The target is a three-helix bundle dimerization domain-containing protein from Nakamurella sp.

Target sequence: MQNVDATAHEAREIDEVMARLRERFPTVGAERIRGVVEEEHRAFDGRPIRDFVPVFVERAAIERLRRPAA

Starting antibody Fv, with heavy (HC) and light (LC) chains each numbered sequentially: VH: QVQLQQSGPEDVKPGASVKISCKASGYSITSTLYVWNWVKQSPGKGLEWLAHILSSGRTTYNPSLKSRATLTVDKSSSTVYLELRSLTSEDSSVYYCARDDPEIFSIALEYWGQGTTVTVSS VL: DIVMTQTPSSLPVSLGDQASISCRSSQSVYDGRLGNLLEWYLQKPGQSPKLLIYKASTRASGVPDRFSGSGSGTDFTLKISRVEAEDLGIYYCFQWLNSPQTFGAGTKLELK

Backbone model:
Amino acid sequence: MQNVDATAHEAREIDEVMARLRERFPTVGAERIRGVVEEEHRAFDGRPIRDFVPVFVERAAIERLRRPAA
Amino acid sequence: QVQLQQSGPEDVKPGASVKISCKASGYSITSTLYVWNWVKQSPGKGLEWLAHILSSGRTTYNPSLKSRATLTVDKSSSTVYLELRSLTSEDSSVYYCARDDPEIFSIALEYWGQGTTVTVSS
Amino acid sequence: DIVMTQTPSSLPVSLGDQASISCRSSQSVYDGRLGNLLEWYLQKPGQSPKLLIYKASTRASGVPDRFSGSGSGTDFTLKISRVEAEDLGIYYCFQWLNSPQTFGAGTKLELK
């Protein structure tokens, strides 16, 4: 049985990642931040230890957002 | 430049509880998610991972703790706490906190506290 | 639980020797996104552990290039090309692919 609370908890954590990235990259548009975060989040589908997913989504997104938009 | 400072040694009786603190100081990126860990080392023995807590409050415990531990985090003070309950002599150890470095793409334990000695004696 | 087996348990050396320490995991510690989730730590007498290598082969900041890590999946090696006095202590491998995260039992690098 899937734990719905764990999935909802992760979704809130990902929203918090986006909020922190808006603070860190104030000149980057919200749509670009969302797109980068969603793409990185999908890269961890099926990962068994979910606790660290928001950590790595944020760090991957920071790396991409430091570079100018392609 | 990040330093982790742990609370001082604890001498307690069997059945007691202790609460150990670990505070990060020095330069830190305040708007990021950190992974904090606790690691136990018994006298003359190796290292045992006990638990982690993320800045979000998300926690995972080693089953070896038998539900006798609680981790909490205070983001505003960059401090984490380990509470150990129902102590026995087997809990006599040095307890380390360790934290990751958000600038690397890993949760490797880059920063370590100085350790807190807990002695449980009757 | 993933069991991490280190060999040897004790490694006597002379200064200047090459040293090689093995770590084997009971199951793969490889993640397709993150690589090999295997780290090496050194604990010198009376000190906290210190990160040497992460992702099996990447040196942490400030770690001399005489330290190198290699391996993948279940078999990992830490090599020290020329042992110095400051390298003496206990080396631990560590995995964090699965919970509980686990250390090896340690390898003590000591003078002959």

All structures and binding effects here come from computation, and only experiments could confirm them.

## HC I104L

The first candidate carries HC I104L, at a CDR-H3 residue whose backbone hydrogen-bonds to target R59. The replacement is predicted to be harmless. Leucine keeps the bond, as expected for a similar side chain when the contact runs through the main chain. The starting design remains the parent.

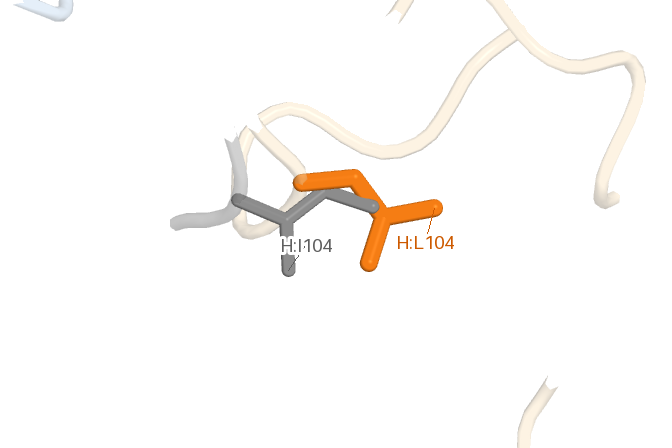
HC I104L, with no target residue near enough to draw; close-ups show old side chains in gray, new ones in orange and target residues in blue. These views use one predicted model apiece and draw its polar contacts as dashes; a bond that most other predictions lack is treated as absent in the text.

## HC L54P + HC S106D

HC L54 in CDR-H2 packs against target F52 and V55, while HC S106 in CDR-H3 makes a backbone hydrogen bond to target R59. With both replaced, the modelled interaction gets weaker. Proline only grazes target D51 and V55, and aspartate loses the bond. Reduced hydrophobic cover or a disturbed loop could each be responsible.

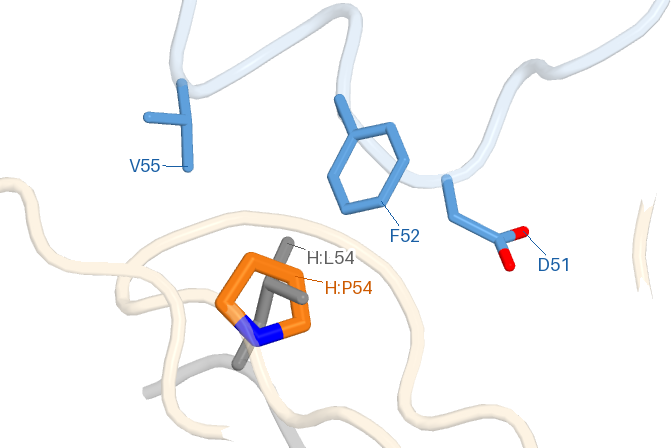
HC L54P with target D51, F52 and V55.

## HC D100F + LC W96R

HC D100 forms a salt bridge with target R59, and LC W96 in CDR-L3 rests on target F52 and F56. Predicted affinity is lower for this pair of replacements. The new phenylalanine trades the bridge for packing on target V55, while arginine scarcely reaches target I49 and F52. A charged group probably suits this aromatic patch poorly, though its effect is not isolated.

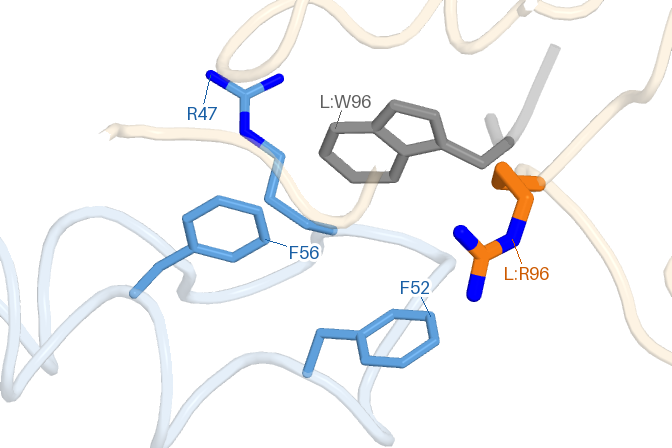
LC W96R with target R47, F52 and F56.

## LC N98F

LC N98 in CDR-L3 lightly brushes target P48 and I49. Phenylalanine here is predicted to be tolerated, without a gain. The ring finds no stable contact, so its extra hydrophobic surface apparently goes unused.

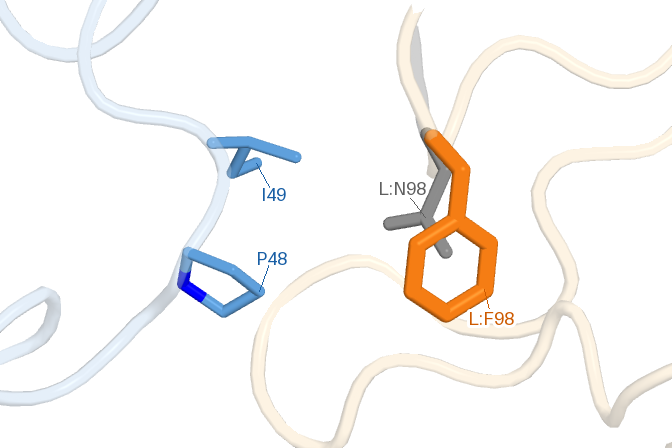
LC N98F with target P48 and I49.

## HC D100S

This candidate replaces HC D100, the salt-bridge partner of target R59, on its own. The modelled interaction is about as strong as before. Serine makes no lasting contact, while HC L33 shifts toward target E58 and R59 and HC P102 settles on target V55. The bridge seems dispensable, which points suspicion in the earlier pair toward LC W96R or the bulk of HC F100.

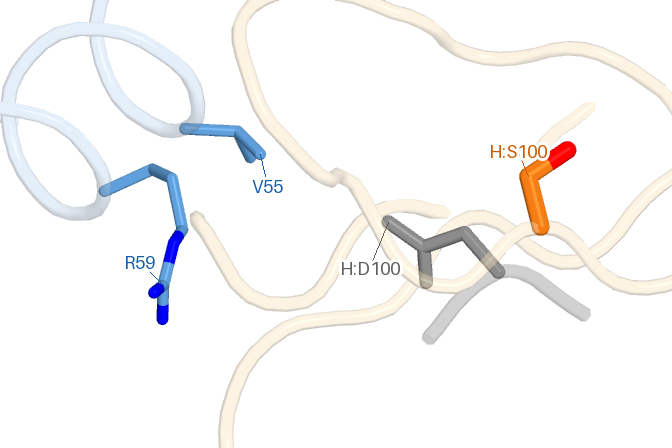
HC D100S with target V55 and R59.

## HC L33F

In CDR-H1, HC L33 lies against target P54 and V55 and hydrogen-bonds through its backbone to target E58. Changing it to phenylalanine leaves predicted affinity about level. The ring preserves these contacts and extends to target V17 and R20, but the wider footprint brings no evident benefit.

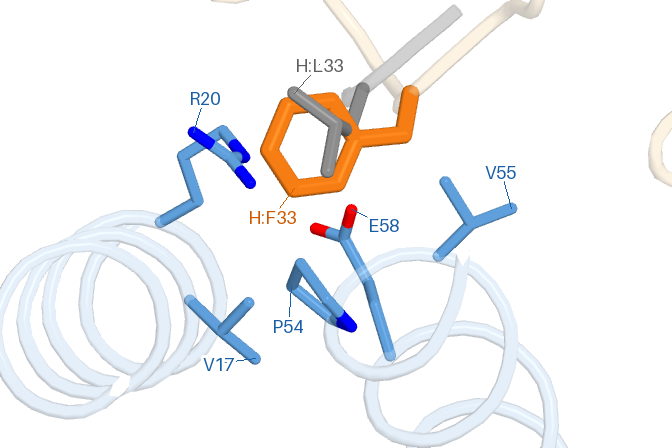
HC L33F with target V17, R20, P54, V55 and E58.

## HC T32L

Next door, HC T32 has only slight contact with target R20 and E58. Leucine is predicted to be harmless. It skims target R24 and I62 instead, probably too loosely to bury much surface.

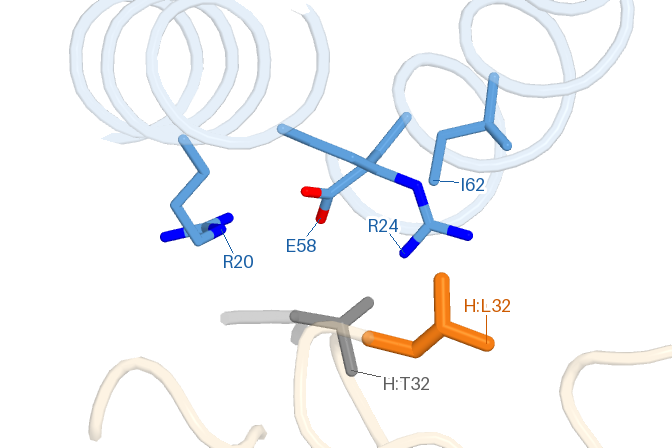
HC T32L with target R20, R24, E58 and I62.

## HC S31D

HC S31 also sits at the fringe of target R20 and E58. With aspartate, the modelled interaction hardly changes. A backbone hydrogen bond to target R20 appears, but no salt bridge forms, which may be why the added charge earns nothing.

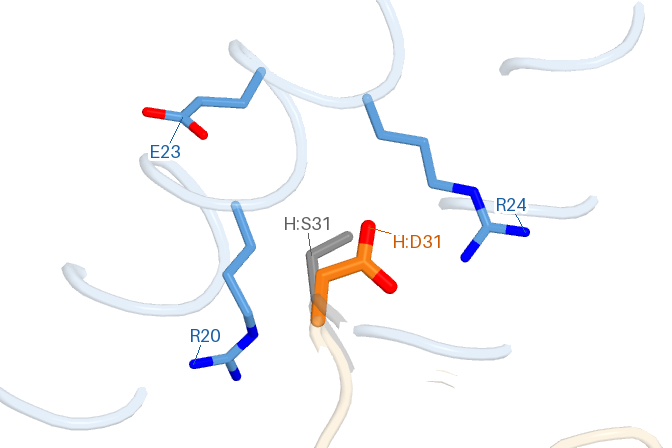
HC S31D with target R20, E23 and R24.

## HC D101S + LC D31E

The backbone of HC D101 bonds to target R59, and LC D31 in CDR-L1 forms a salt bridge with target loop residue R47. Together the replacements are predicted to be advantageous. Both interactions persist, and packing is added between LC R33 and target R47 and between LC L34 and target I49. The longer glutamate may let CDR-L1 settle more closely, although the serine could contribute as well. This candidate becomes the parent.

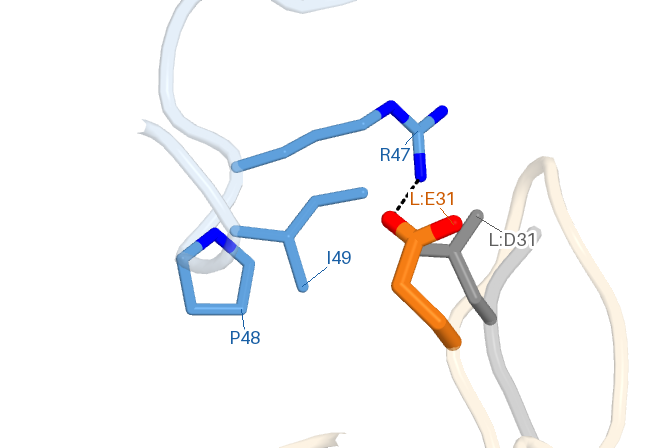
LC D31E with target R47, P48 and I49.

## LC R33A

In the new parent, LC R33 engages target E40 through a salt bridge and a hydrogen bond to its backbone, and lies along target A43, F44 and R47. Trimming it to alanine is predicted to be harmful. Packing on target F44 and R47 remains, but the links to E40 vanish, and HC H52 lets go of target D51. Arginine likely matters for both its charge and its reach.

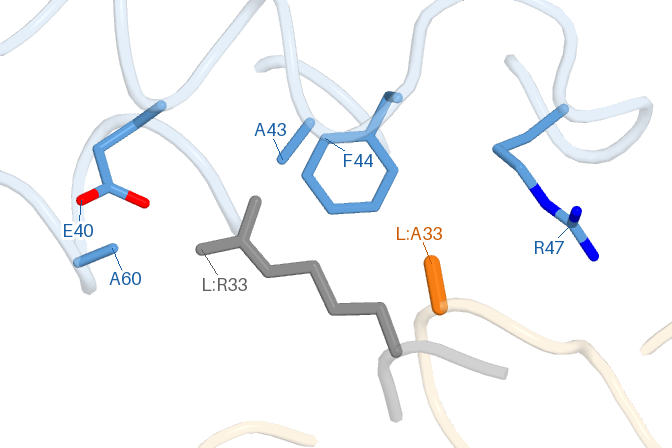
LC R33A with target E40, A43, F44, R47 and A60.

## HC H52L + LC L34F

HC H52 in CDR-H2 hydrogen-bonds to target D51 and packs against D51 and F52, while LC L34 covers target F44, I49 and F56. The modelled interaction weakens when both are replaced. Leucine cannot hydrogen-bond through its side chain and retains only target F52, and phenylalanine loses target I49. Backbone bonds from HC S101 and I104 to target R59 also disappear. Either replacement could be at fault.

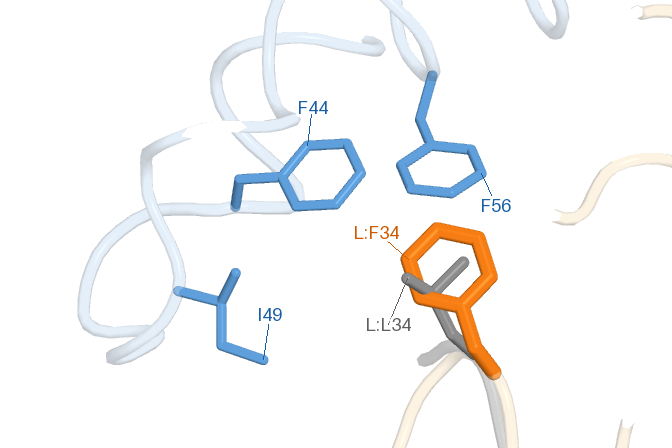
LC L34F with target F44, I49 and F56.

## HC Y34L

HC Y34 in CDR-H1 has no consistent contact with the target. Predicted affinity is higher with leucine. The new side chain only just reaches target R59, and HC L33 loses packing on target R20, so the contacts do not explain the gain. A smaller residue might help the neighboring loops settle. The replacement is carried forward into the parent.

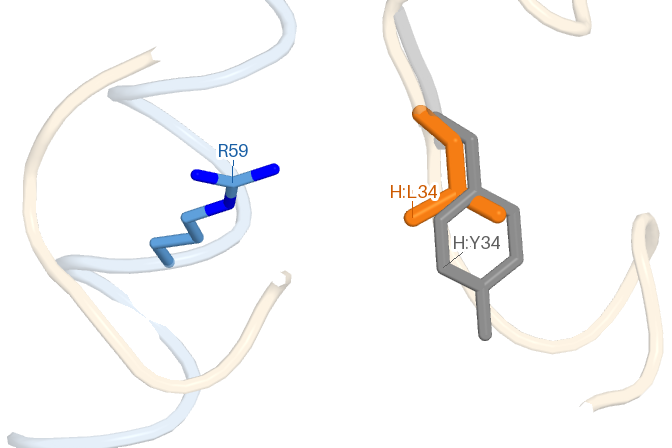
HC Y34L with target R59.

## HC F105M + LC L34M

HC F105 in CDR-H3 sits against target F56, R59 and A60, and LC L34 against target F44, I49 and F56. Methionine at both positions is predicted to be tolerated, and the parent stays. Contacts with target A60 and I49 drop away, but both side chains still meet target F56. Flexible hydrophobic residues seem to be adequate substitutes here.

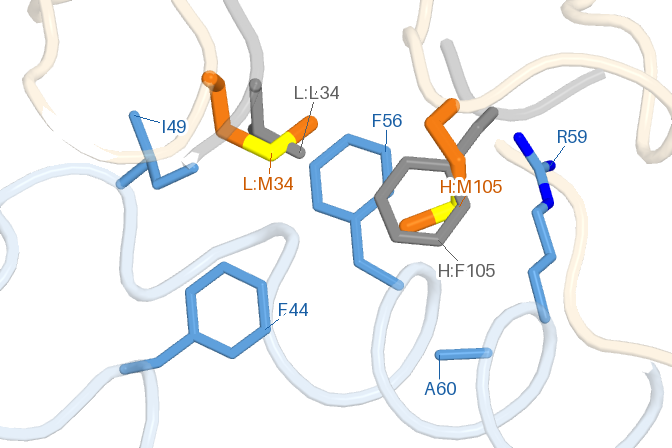
HC F105M + LC L34M with target F44, I49, F56, R59 and A60.

## HC V35M + HC L54I

In the parent, HC V35 touches target F52 and HC L54 touches target V55. These replacements are predicted to be severely damaging. Each new residue keeps its partner, and HC S56 loses packing on target E13, which hardly explains so large an effect. The longer methionine or the beta-branched isoleucine may strain a close fit.

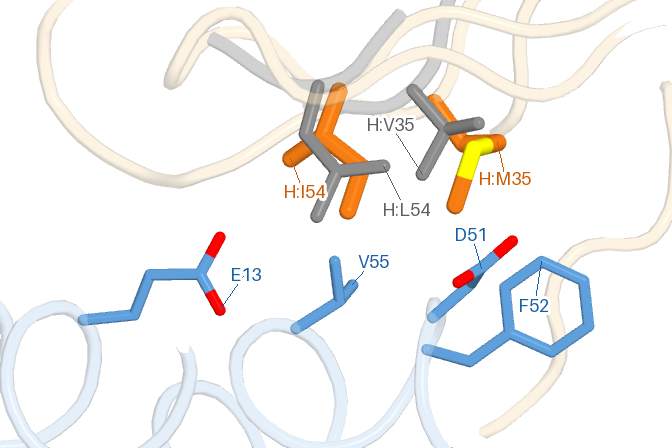
HC V35M + HC L54I with target E13, D51, F52 and V55.

## HC F105N + HC S106N

Here asparagine replaces both HC F105, which covers target F56, R59 and A60, and HC S106, whose backbone bonds to target R59. The modelled interaction gets much weaker. Both new residues make only glancing contact, and the bond is gone. Polar amides probably cover this surface badly, though the loss cannot be divided between them.

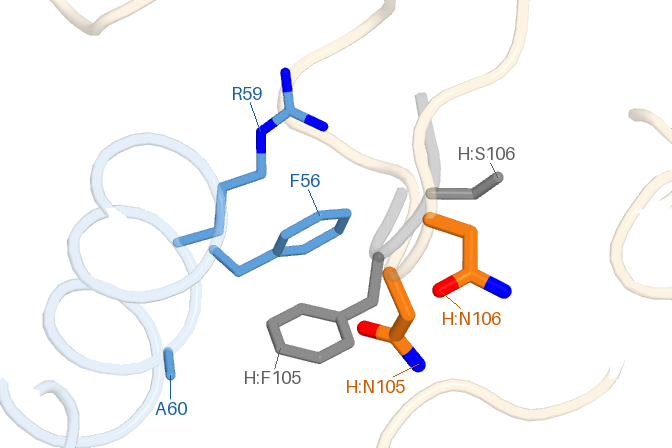
HC F105N + HC S106N with target F56, R59 and A60.

## HC F105G

This candidate removes the HC F105 side chain from its place on target F56, R59 and A60. Predicted affinity falls. Glycine hardly contacts target F56, and HC I104 loses its backbone bond to target R59. Lost hydrophobic packing and a more flexible loop are both plausible causes.

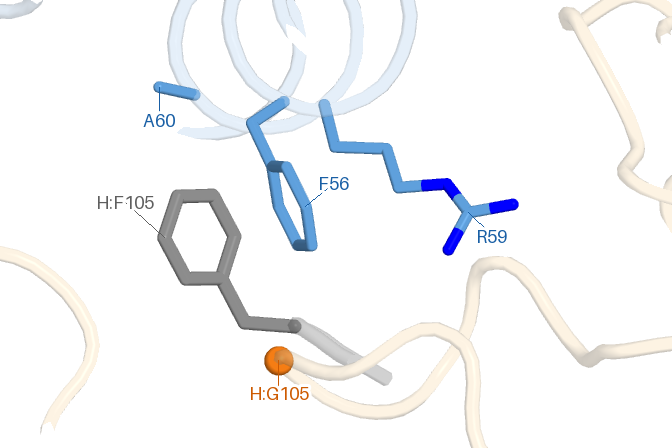
HC F105G with target F56, R59 and A60.

## HC F105M

Methionine alone now replaces HC F105 against target F56, R59 and A60. The change is predicted to be harmless. It keeps the packing on target F56 and R59 while giving up A60. Taken with the glycine result, this suggests that the position needs hydrophobic bulk but not necessarily a ring.

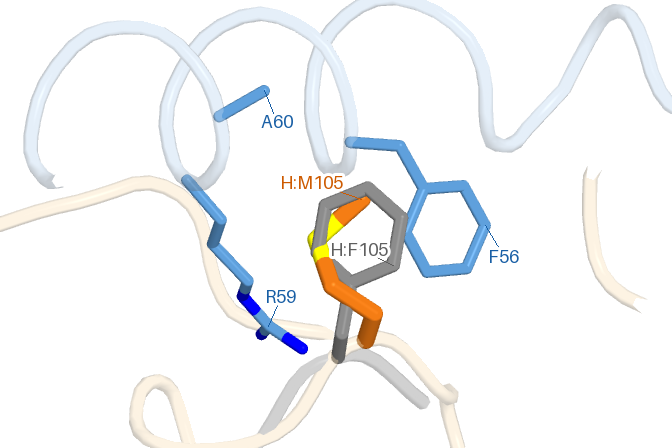
HC F105M with target F56, R59 and A60.

## HC I104D + HC I107F

HC I104 makes a backbone bond to target R59, and HC I107 nestles against target F52 and F56. Predicted affinity is far lower with the two replacements. Aspartate has no stable contact, and although phenylalanine adds target V55, LC L34 loses target F44. The ring may crowd the interface, or the charge may unsettle CDR-H3.

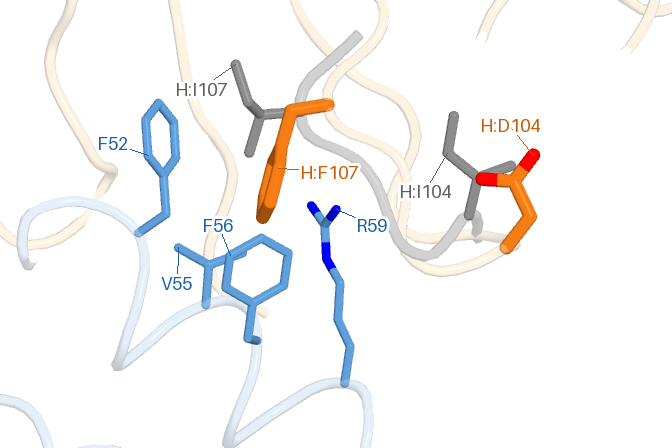
HC I104D + HC I107F with target F52, V55, F56 and R59.

## The resulting design

The best design carries HC Y34L + HC D101S + LC D31E. Its predicted affinity is far higher than that of the starting antibody, with moderate confidence in the modelled interface.

Final sequences: VH: QVQLQQSGPEDVKPGASVKISCKASGYSITSTLLVWNWVKQSPGKGLEWLAHILSSGRTTYNPSLKSRATLTVDKSSSTVYLELRSLTSEDSSVYYCARDSPEIFSIALEYWGQGTTVTVSS VL: DIVMTQTPSSLPVSLGDQASISCRSSQSVYEGRLGNLLEWYLQKPGQSPKLLIYKASTRASGVPDRFSGSGSGTDFTLKISRVEAEDLGIYYCFQWLNSPQTFGAGTKLELK

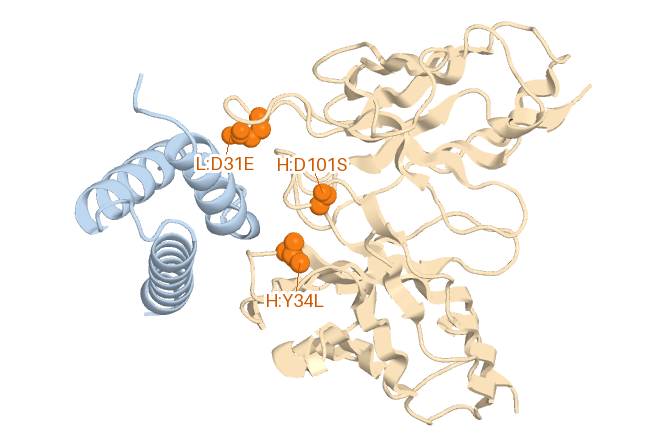
The final complex, with the target in pale blue, the binder in pale orange and side chains that differ from the start as orange spheres.

The predictions favor hydrophobic cover over target F44, I49, F52, V55 and F56, supplied by HC L33, V35, L54, F105 and I107 and by LC L34 and W96. HC position 105 appears to need a large nonpolar side chain, either phenylalanine or methionine.

Around this patch, they favor matched polar partners: LC R33 for target E40, LC E31 for target R47, HC H52 and T60 for target D51, and HC S56 and R58 for target E13. Target R59 takes backbone bonds from CDR-H3, while its salt bridge with HC D100 seems optional. Leucine is preferred to tyrosine at HC position 34, despite little direct contact.

The models argue against shrinking LC R33 or HC F105 to very small residues. On the less direct evidence of paired replacements, they also discourage adding polar or charged groups over the aromatic patch and reshaping HC V35, L54, S106 or I107. Extra bulk or charge at the rim brings no predicted gain where it is tried.